# Mutating a minibinder against an actinomycete peptidoglycan-binding protein

The target is a peptidoglycan-binding protein from Actinomycetes, or possibly one domain of it. The binder is a helical miniprotein of 72 residues.

Target sequence: MEVVGAHRQHGGHRRPPVREDSRTMRNRTRLLTTAASAAMLITTLGGVSLSPAHAATPTCTEAVRKFASSGDRMFIPVQYSTLSDHCVMRRGNKNNAVRYLQEVLRDVYDYNIAVDGDFGPATERALISQQRAFGIKADGIYGPQTRDSICWPIYDGGGTMGCWWYRD

Starting binder sequence: MSKDFIESMRKDAKSEKLKKLADELERLVDKGESNLKLGRAFMMVASKLTPEEREENRRLHKEFIKVMKASA

The site on the target includes a helical patch around D107, V108 and Y109, strand residues such as P153, I154 and T160 through W164, and loop residues such as D110, C151, W165 and D168. The binder faces it with helices 3 and 4.

All structures and binding outcomes here are predictions, with no experimental measurements behind them. Each mutant is made from, and compared with, the best design so far, called the template. Mutations always refer to the binder.

## L36F/R58T

Binder L36, in helix 3, rests against target D107, V108, P153, T160 and G162. R58, in helix 4, lies on target W164 and W165. Predicted binding with L36F/R58T worsens sharply, and the template is unchanged.

The mutant has no reliable pose. The site may be closely fitted to leucine's shape, but the shorter side chain at 58 could also be responsible.

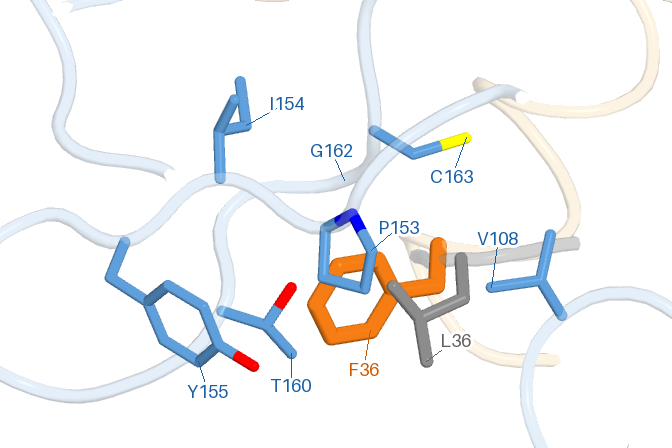
L36F overlaid on the template's pose, with the old side chain in gray, the new one in orange and target residues, including V108, P153 and G162, in blue. These views use one predicted model apiece and draw its polar contacts as dashes; some don't hold up in repeat predictions, and the text doesn't count them.

## M68L/A72L

Binder M68 in helix 4 and A72 at the C-terminus both graze target M161. According to the prediction, M68L/A72L makes the binder no better or worse at holding the target, so neither mutation is kept.

L68 remains a glancing contact, while L72 settles against M161. Extra hydrophobic contact at the end of the chain seems to add little.

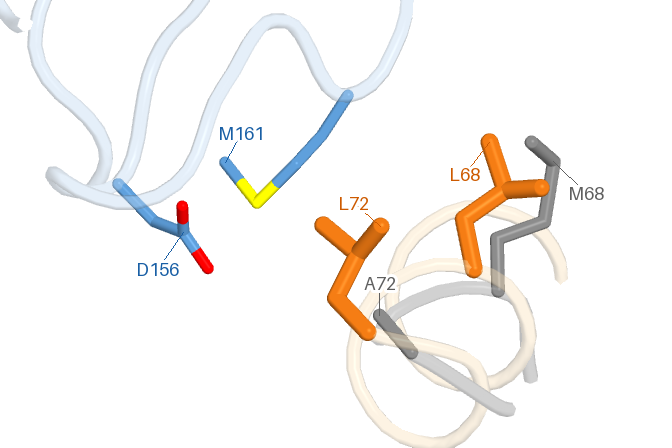
M68L and A72L with target D156 and M161.

## N57A

Binder N57, in helix 4, only brushes target W165. In the model, N57A helps binding greatly, and this mutant becomes the template.

A57 has no persistent contact with the target. Elsewhere, binder S47 now meets W165 and I65 meets M161, while M43 leaves I150, M44 leaves F134 and K62 leaves W164. The benefit is probably indirect: alanine favors a helix more than asparagine does, and may let the helices sit better around the target's tryptophans.

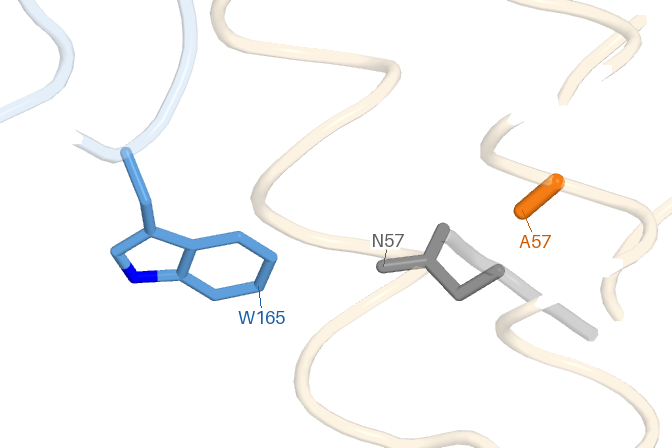
N57A with target W165.

## L36V/K69I

Binder L36 contacts target D107, V108, P153 and T160, and K69, in helix 4, lies along D156 and M161. Taken alone, the L36V/K69I mutant is predicted to bind far less tightly than the template, and it is dropped.

No dependable complex emerges. Valine is shorter than leucine and branches next to the backbone, so it may fit poorly. Isoleucine also removes a positive charge near target D156, and the effects cannot be separated.

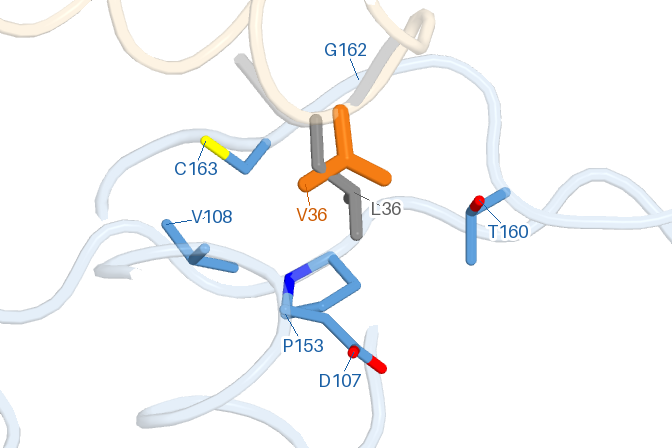
L36V overlaid on the template's pose, near target D107, V108 and P153.

## S34Y/G39F/R40I

Binder S34 is a loop residue with no lasting target contact. In helix 3, G39 skims target C151, G162 and C163, and R40 hydrogen-bonds to the V108 backbone while leaning on V108 and Y109. Introducing S34Y/G39F/R40I greatly lowers the predicted affinity, and the template stays.

The model cannot place this mutant with confidence. Isoleucine cannot make arginine's side-chain hydrogen bond, and a ring at 39 may crowd a spot where the helix passes close to the target.

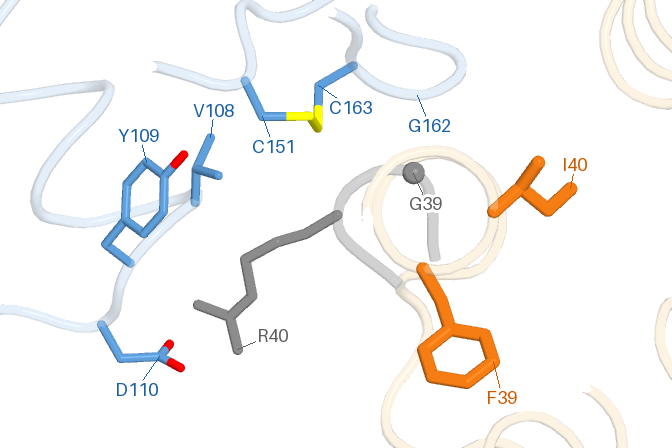
R40I and G39F overlaid on the template's pose, near target V108, Y109, C151 and C163.

## A46R

Binder A46, in helix 3, nestles against target W164 and W165. Computed binding with A46R worsens markedly, so alanine is retained.

R46 still reaches W165 but no longer W164. Binder S47 also loses W165, and H61 loses its hydrogen bond to the target C163 backbone. This single mutation suggests that a long, charged side chain disturbs the close approach that alanine allows.

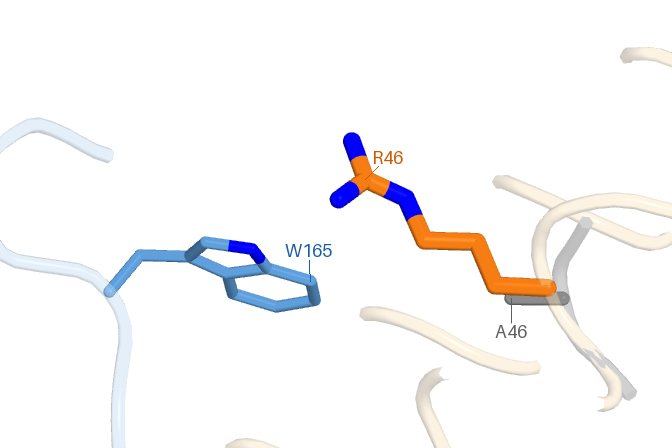
A46R with target W165, the old binder overlaid on the new pose.

## L36F/R40K

Binder L36 sits among target D107, V108, P153 and T160, while R40 contacts V108 and Y109 and bonds to the V108 backbone. According to the prediction, L36F/R40K makes the binder much worse at holding the target. The pair is discarded.

The pose is too uncertain to read contacts from. Lysine keeps the charge but lacks arginine's flat, hydrogen-bonding guanidinium group. That may matter, although L36F could explain the loss by itself.

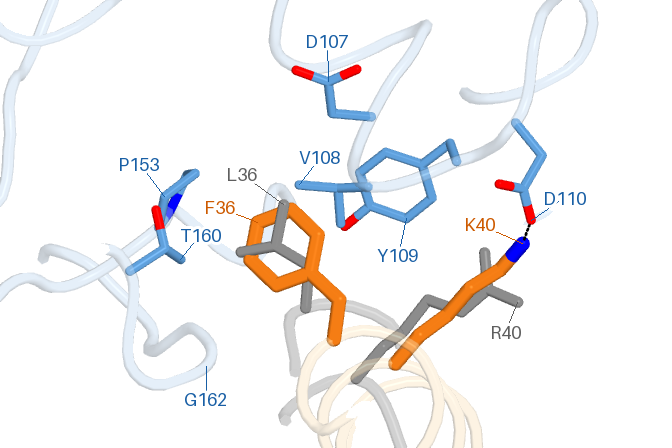
L36F and R40K with target D107, V108, Y109, D110 and P153.

## L36Y

Here only binder L36 changes, at its seat against target D107, V108, P153 and T160. In the calculation, L36Y hurts binding badly, and leucine stays.

Again there is no trustworthy pose, and this time position 36 alone is responsible. Tyrosine's rigid ring and polar hydroxyl probably fit poorly in a space suited to leucine.

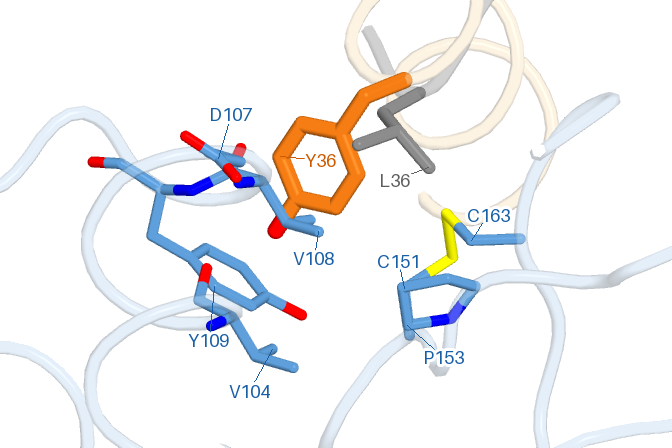
L36Y overlaid on the template's pose, near target D107, V108, Y109 and P153.

## N35Q/R54L

Binder N35, in helix 3, lightly touches target T160, M161 and G162. R54, in helix 4, has no stable target contact. The N35Q/R54L mutant is predicted to bind more tightly than the template, and takes its place.

Q35 remains a light contact, whereas L54 lies on target W165 and binder F42 gains contact with W164. Better hydrophobic cover of the tryptophans is a plausible cause, but neither mutation is tested alone.

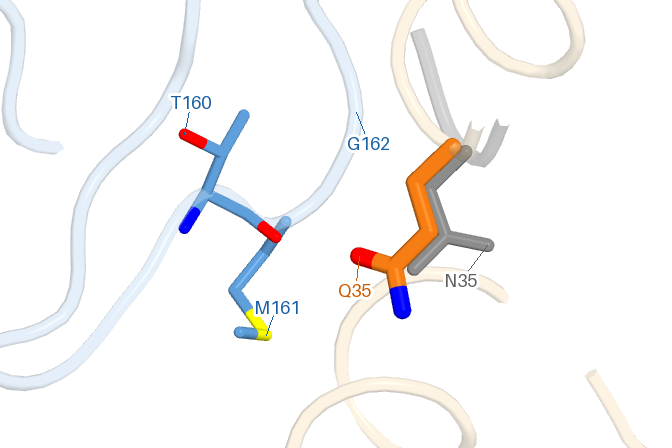
N35Q with target T160, M161 and G162.

## G39I/S47H/H61M

Binder G39 passes close to target C151, G162 and C163. S47, in helix 3, rests on W165, and H61, in helix 4, rests on W164. Introducing G39I/S47H/H61M lowers the modelled affinity steeply, and none of them is carried forward.

No convincing pose is found. Larger side chains at 39 and 47 may prevent helix 3 from lying close to the target, though replacing the histidine could contribute too.

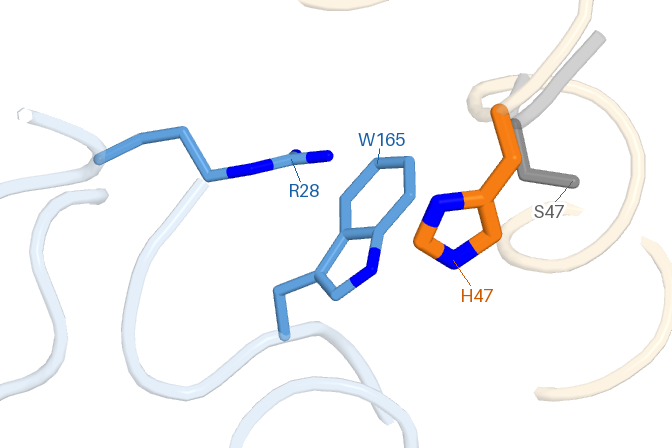
S47H overlaid on the template's pose, near target R28 and W165.

## R40F/H61N

Binder R40 contacts target V108 and Y109, bonds to the V108 backbone and forms a salt bridge with D110. H61 lies against W164. Predicted binding with R40F/H61N worsens severely, leaving the template in place.

The mutant's position on the target is unresolved. Phenylalanine offers neither the charge nor the hydrogen bond of arginine, and asparagine removes a ring from beside W164. Either could account for the result.

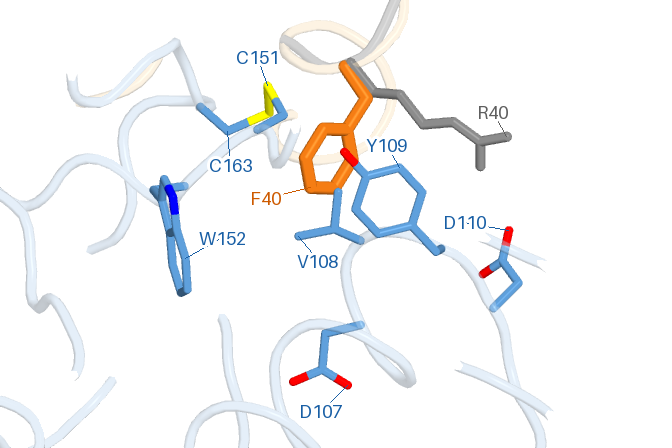
R40F overlaid on the template's pose, near target V108, Y109 and D110.

## Q35L/S47W

Binder Q35 grazes target T160, M161 and G162, and S47 contacts W165. According to the prediction, Q35L/S47W makes the binder far worse at holding the target, so it is set aside.

The pose shifts. L35 meets target T160, and W47 lies on S149 instead of W165. Binder L36 trades T160 for G162, R58 reaches W164, and K69's contact with D156 becomes a salt bridge. The large indole may be displacing the binder despite these new contacts, although L35 could share the blame.

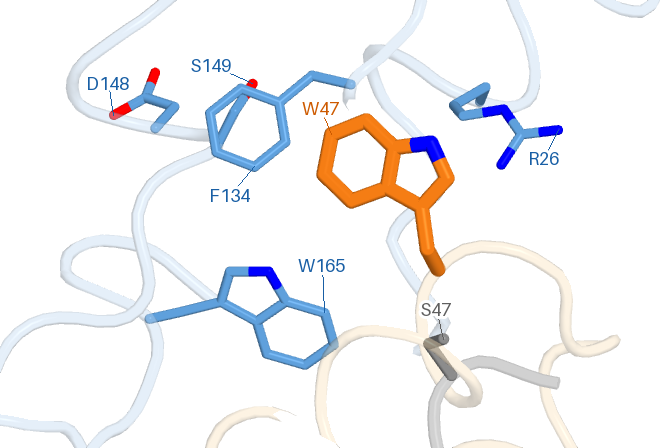
S47W with target F134, D148, S149 and W165.

## R58K

Binder R58 forms a salt bridge with target D168 and a hydrogen bond to its backbone. In the model, R58K neither helps nor hurts binding, and the template keeps arginine.

K58 lies against D168 and preserves the salt bridge without the backbone bond. That bond appears dispensable, and either positive side chain seems to serve.

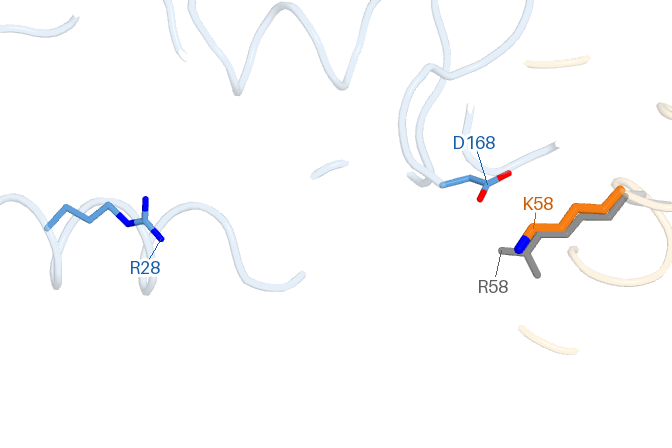
R58K with target R28 and D168.

## R27E/Q35N/L54R

Binder R27, in helix 2, has no regular target contact. Q35 skims target T160, M161 and G162, and L54 covers W165. The R27E/Q35N/L54R mutant is expected to bind about as tightly as the template, which is kept.

E27 makes no steady contact either, and R54 gives up W165. N35 now hydrogen-bonds to the T160 backbone and lies on M161, which may offset that loss. Since reversing both N35Q and R54L costs little in this setting, the reason for their earlier gain remains uncertain.

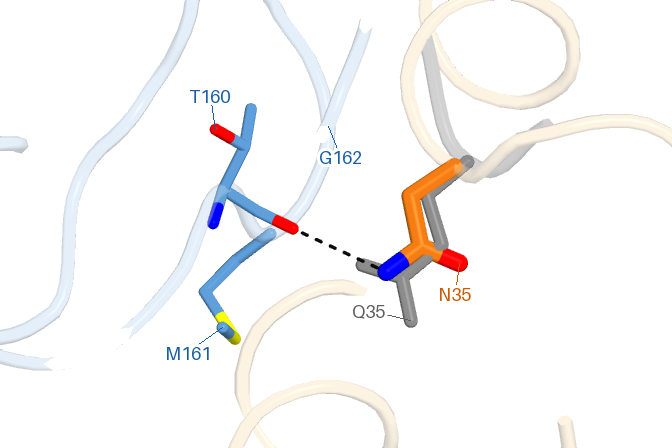
Q35N with target T160, M161 and G162.

## E33K/Q35N/M44E

In the template, binder E33, in a loop, and M44, in helix 3, lack persistent target contacts, while Q35 brushes target T160, M161 and G162. Introducing E33K/Q35N/M44E raises the predicted affinity, and this mutant becomes the template.

N35 again bonds to the T160 backbone and contacts M161, now with L54 still present. K33 makes no steady contact, and E44 only grazes target Y109. The hydrogen bond is the most visible explanation, but the charge changes may contribute, particularly a lysine near the target's acidic patch.

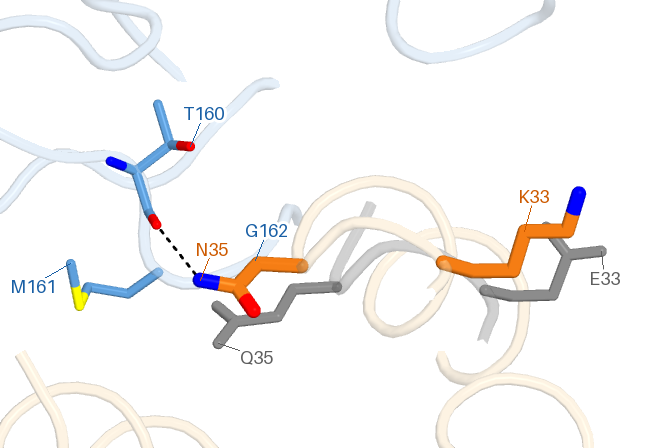
Q35N and E33K with target T160, M161 and G162.

## R40P/M43H

Binder R40 engages target V108, Y109 and D110. M43, one turn along helix 3, lies against C151, W164 and W165. Modelled binding with R40P/M43H worsens drastically, and both mutations are dropped.

No reliable pose remains. Proline removes all of arginine's polar interactions and tends to break helices. Histidine may also be too polar and rigid for methionine's hydrophobic surroundings.

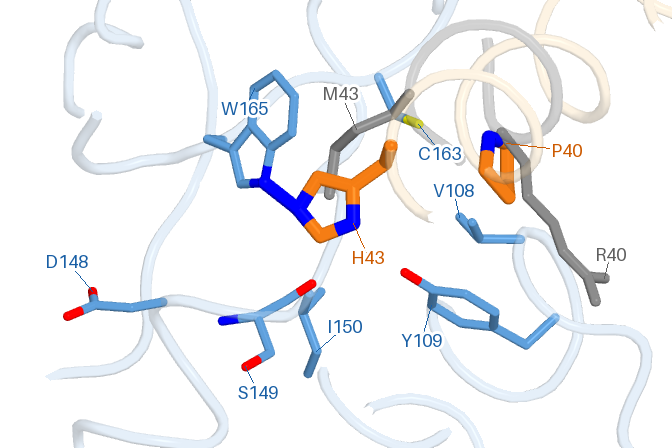
M43H and R40P with target V108, Y109, C163 and W165.

## L36I/S47Q/H61N

Binder L36 contacts target D107, V108 and P153, and S47 contacts W165. H61 rests on W164 and bonds to the C163 backbone. According to the prediction, L36I/S47Q/H61N makes the binder much worse at holding the target. The template is unchanged.

I36 keeps V108 and P153 but trades D107 for T160 and G162. Q47 leaves W165 and just reaches F134 and S149, while N61 keeps W164 without the backbone bond. Binder N35 loses its bond to T160, A46 loses W164 and I65 loses I154, although K69 gains a salt bridge with D72. These scattered losses suggest a poorer overall fit that cannot be assigned to one mutation.

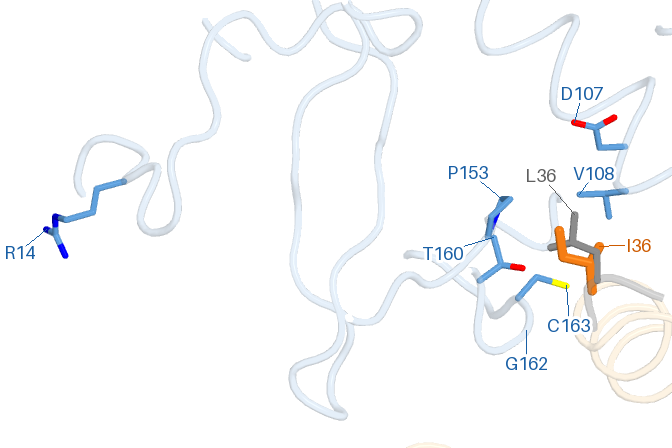
L36I with target D107, V108, P153, T160 and G162.

## L36I/F42M/R58A

Binder L36 again starts against target D107, V108 and P153. F42, in helix 3, lies on W164, and R58 pairs with D168. In the calculation, L36I/F42M/R58A hurts binding heavily, and the mutant is not kept.

I36 exchanges D107 for T160, M42 only brushes W164, and A58 loses the salt bridge. Binder A46 also loses W164, H61 its bond to C163, and I65 its contact with M161. Isoleucine's different branching, the missing ring and the missing charge are all plausible contributors.

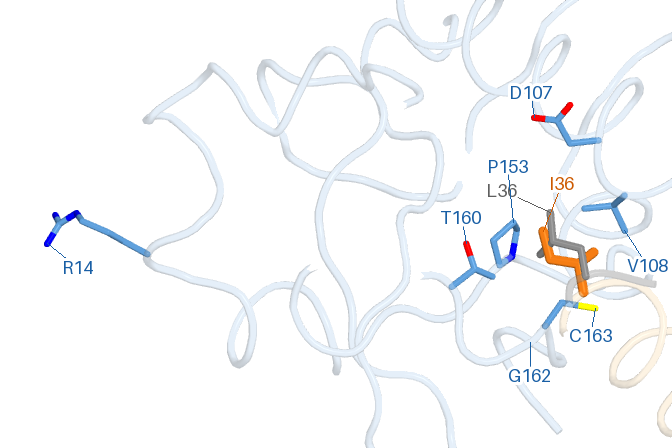
L36I with target V108, P153 and T160, alongside D107 and G162.

## The resulting design

The best design overall is the E33K/Q35N/M44E mutant. It differs from the start by E33K/M44E/R54L/N57A, with position 35 back to its original asparagine. Its modelled interface is confident, and it is predicted to bind far better than the starting binder.

Final binder sequence: MSKDFIESMRKDAKSEKLKKLADELERLVDKGKSNLKLGRAFMEVASKLTPEELEEARRLHKEFIKVMKASA

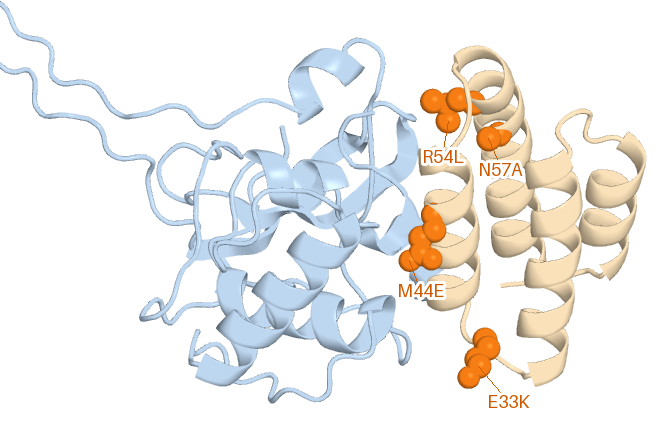
The final complex, with the target in pale blue, the binder in pale orange and side chains that differ from the start as orange spheres.

## What this target wants

At the target's helical patch, the predictions favor leucine at binder position 36, against D107, V108 and P153, and arginine at 40, bonded to the V108 backbone and paired with D110. Binder K37 also pairs with D110. Every mutant that changes 36 or 40 fares far worse, even with similar side chains, although only L36Y is isolated.

Around target W164 and W165, the favored design has hydrophobic side chains at binder 42, 43 and 54, small ones at 46 and 47, and histidine at 61, which also bonds to the C163 backbone. Alanine at 57 gives the clearest single gain, apparently without a direct contact.

Along the target's strands, binder N35 bonds to the T160 backbone, and I65, M68, K69 and A72 cover M161. Leucines at 68 and 72 make little difference. Position 58 accepts arginine or lysine opposite target D168.

The predictions argue against arginine at 46 and, on evidence from combined mutations, against bulk at 39 or 47, proline in helix 3, and the loss of the charge at 58 or the histidine at 61.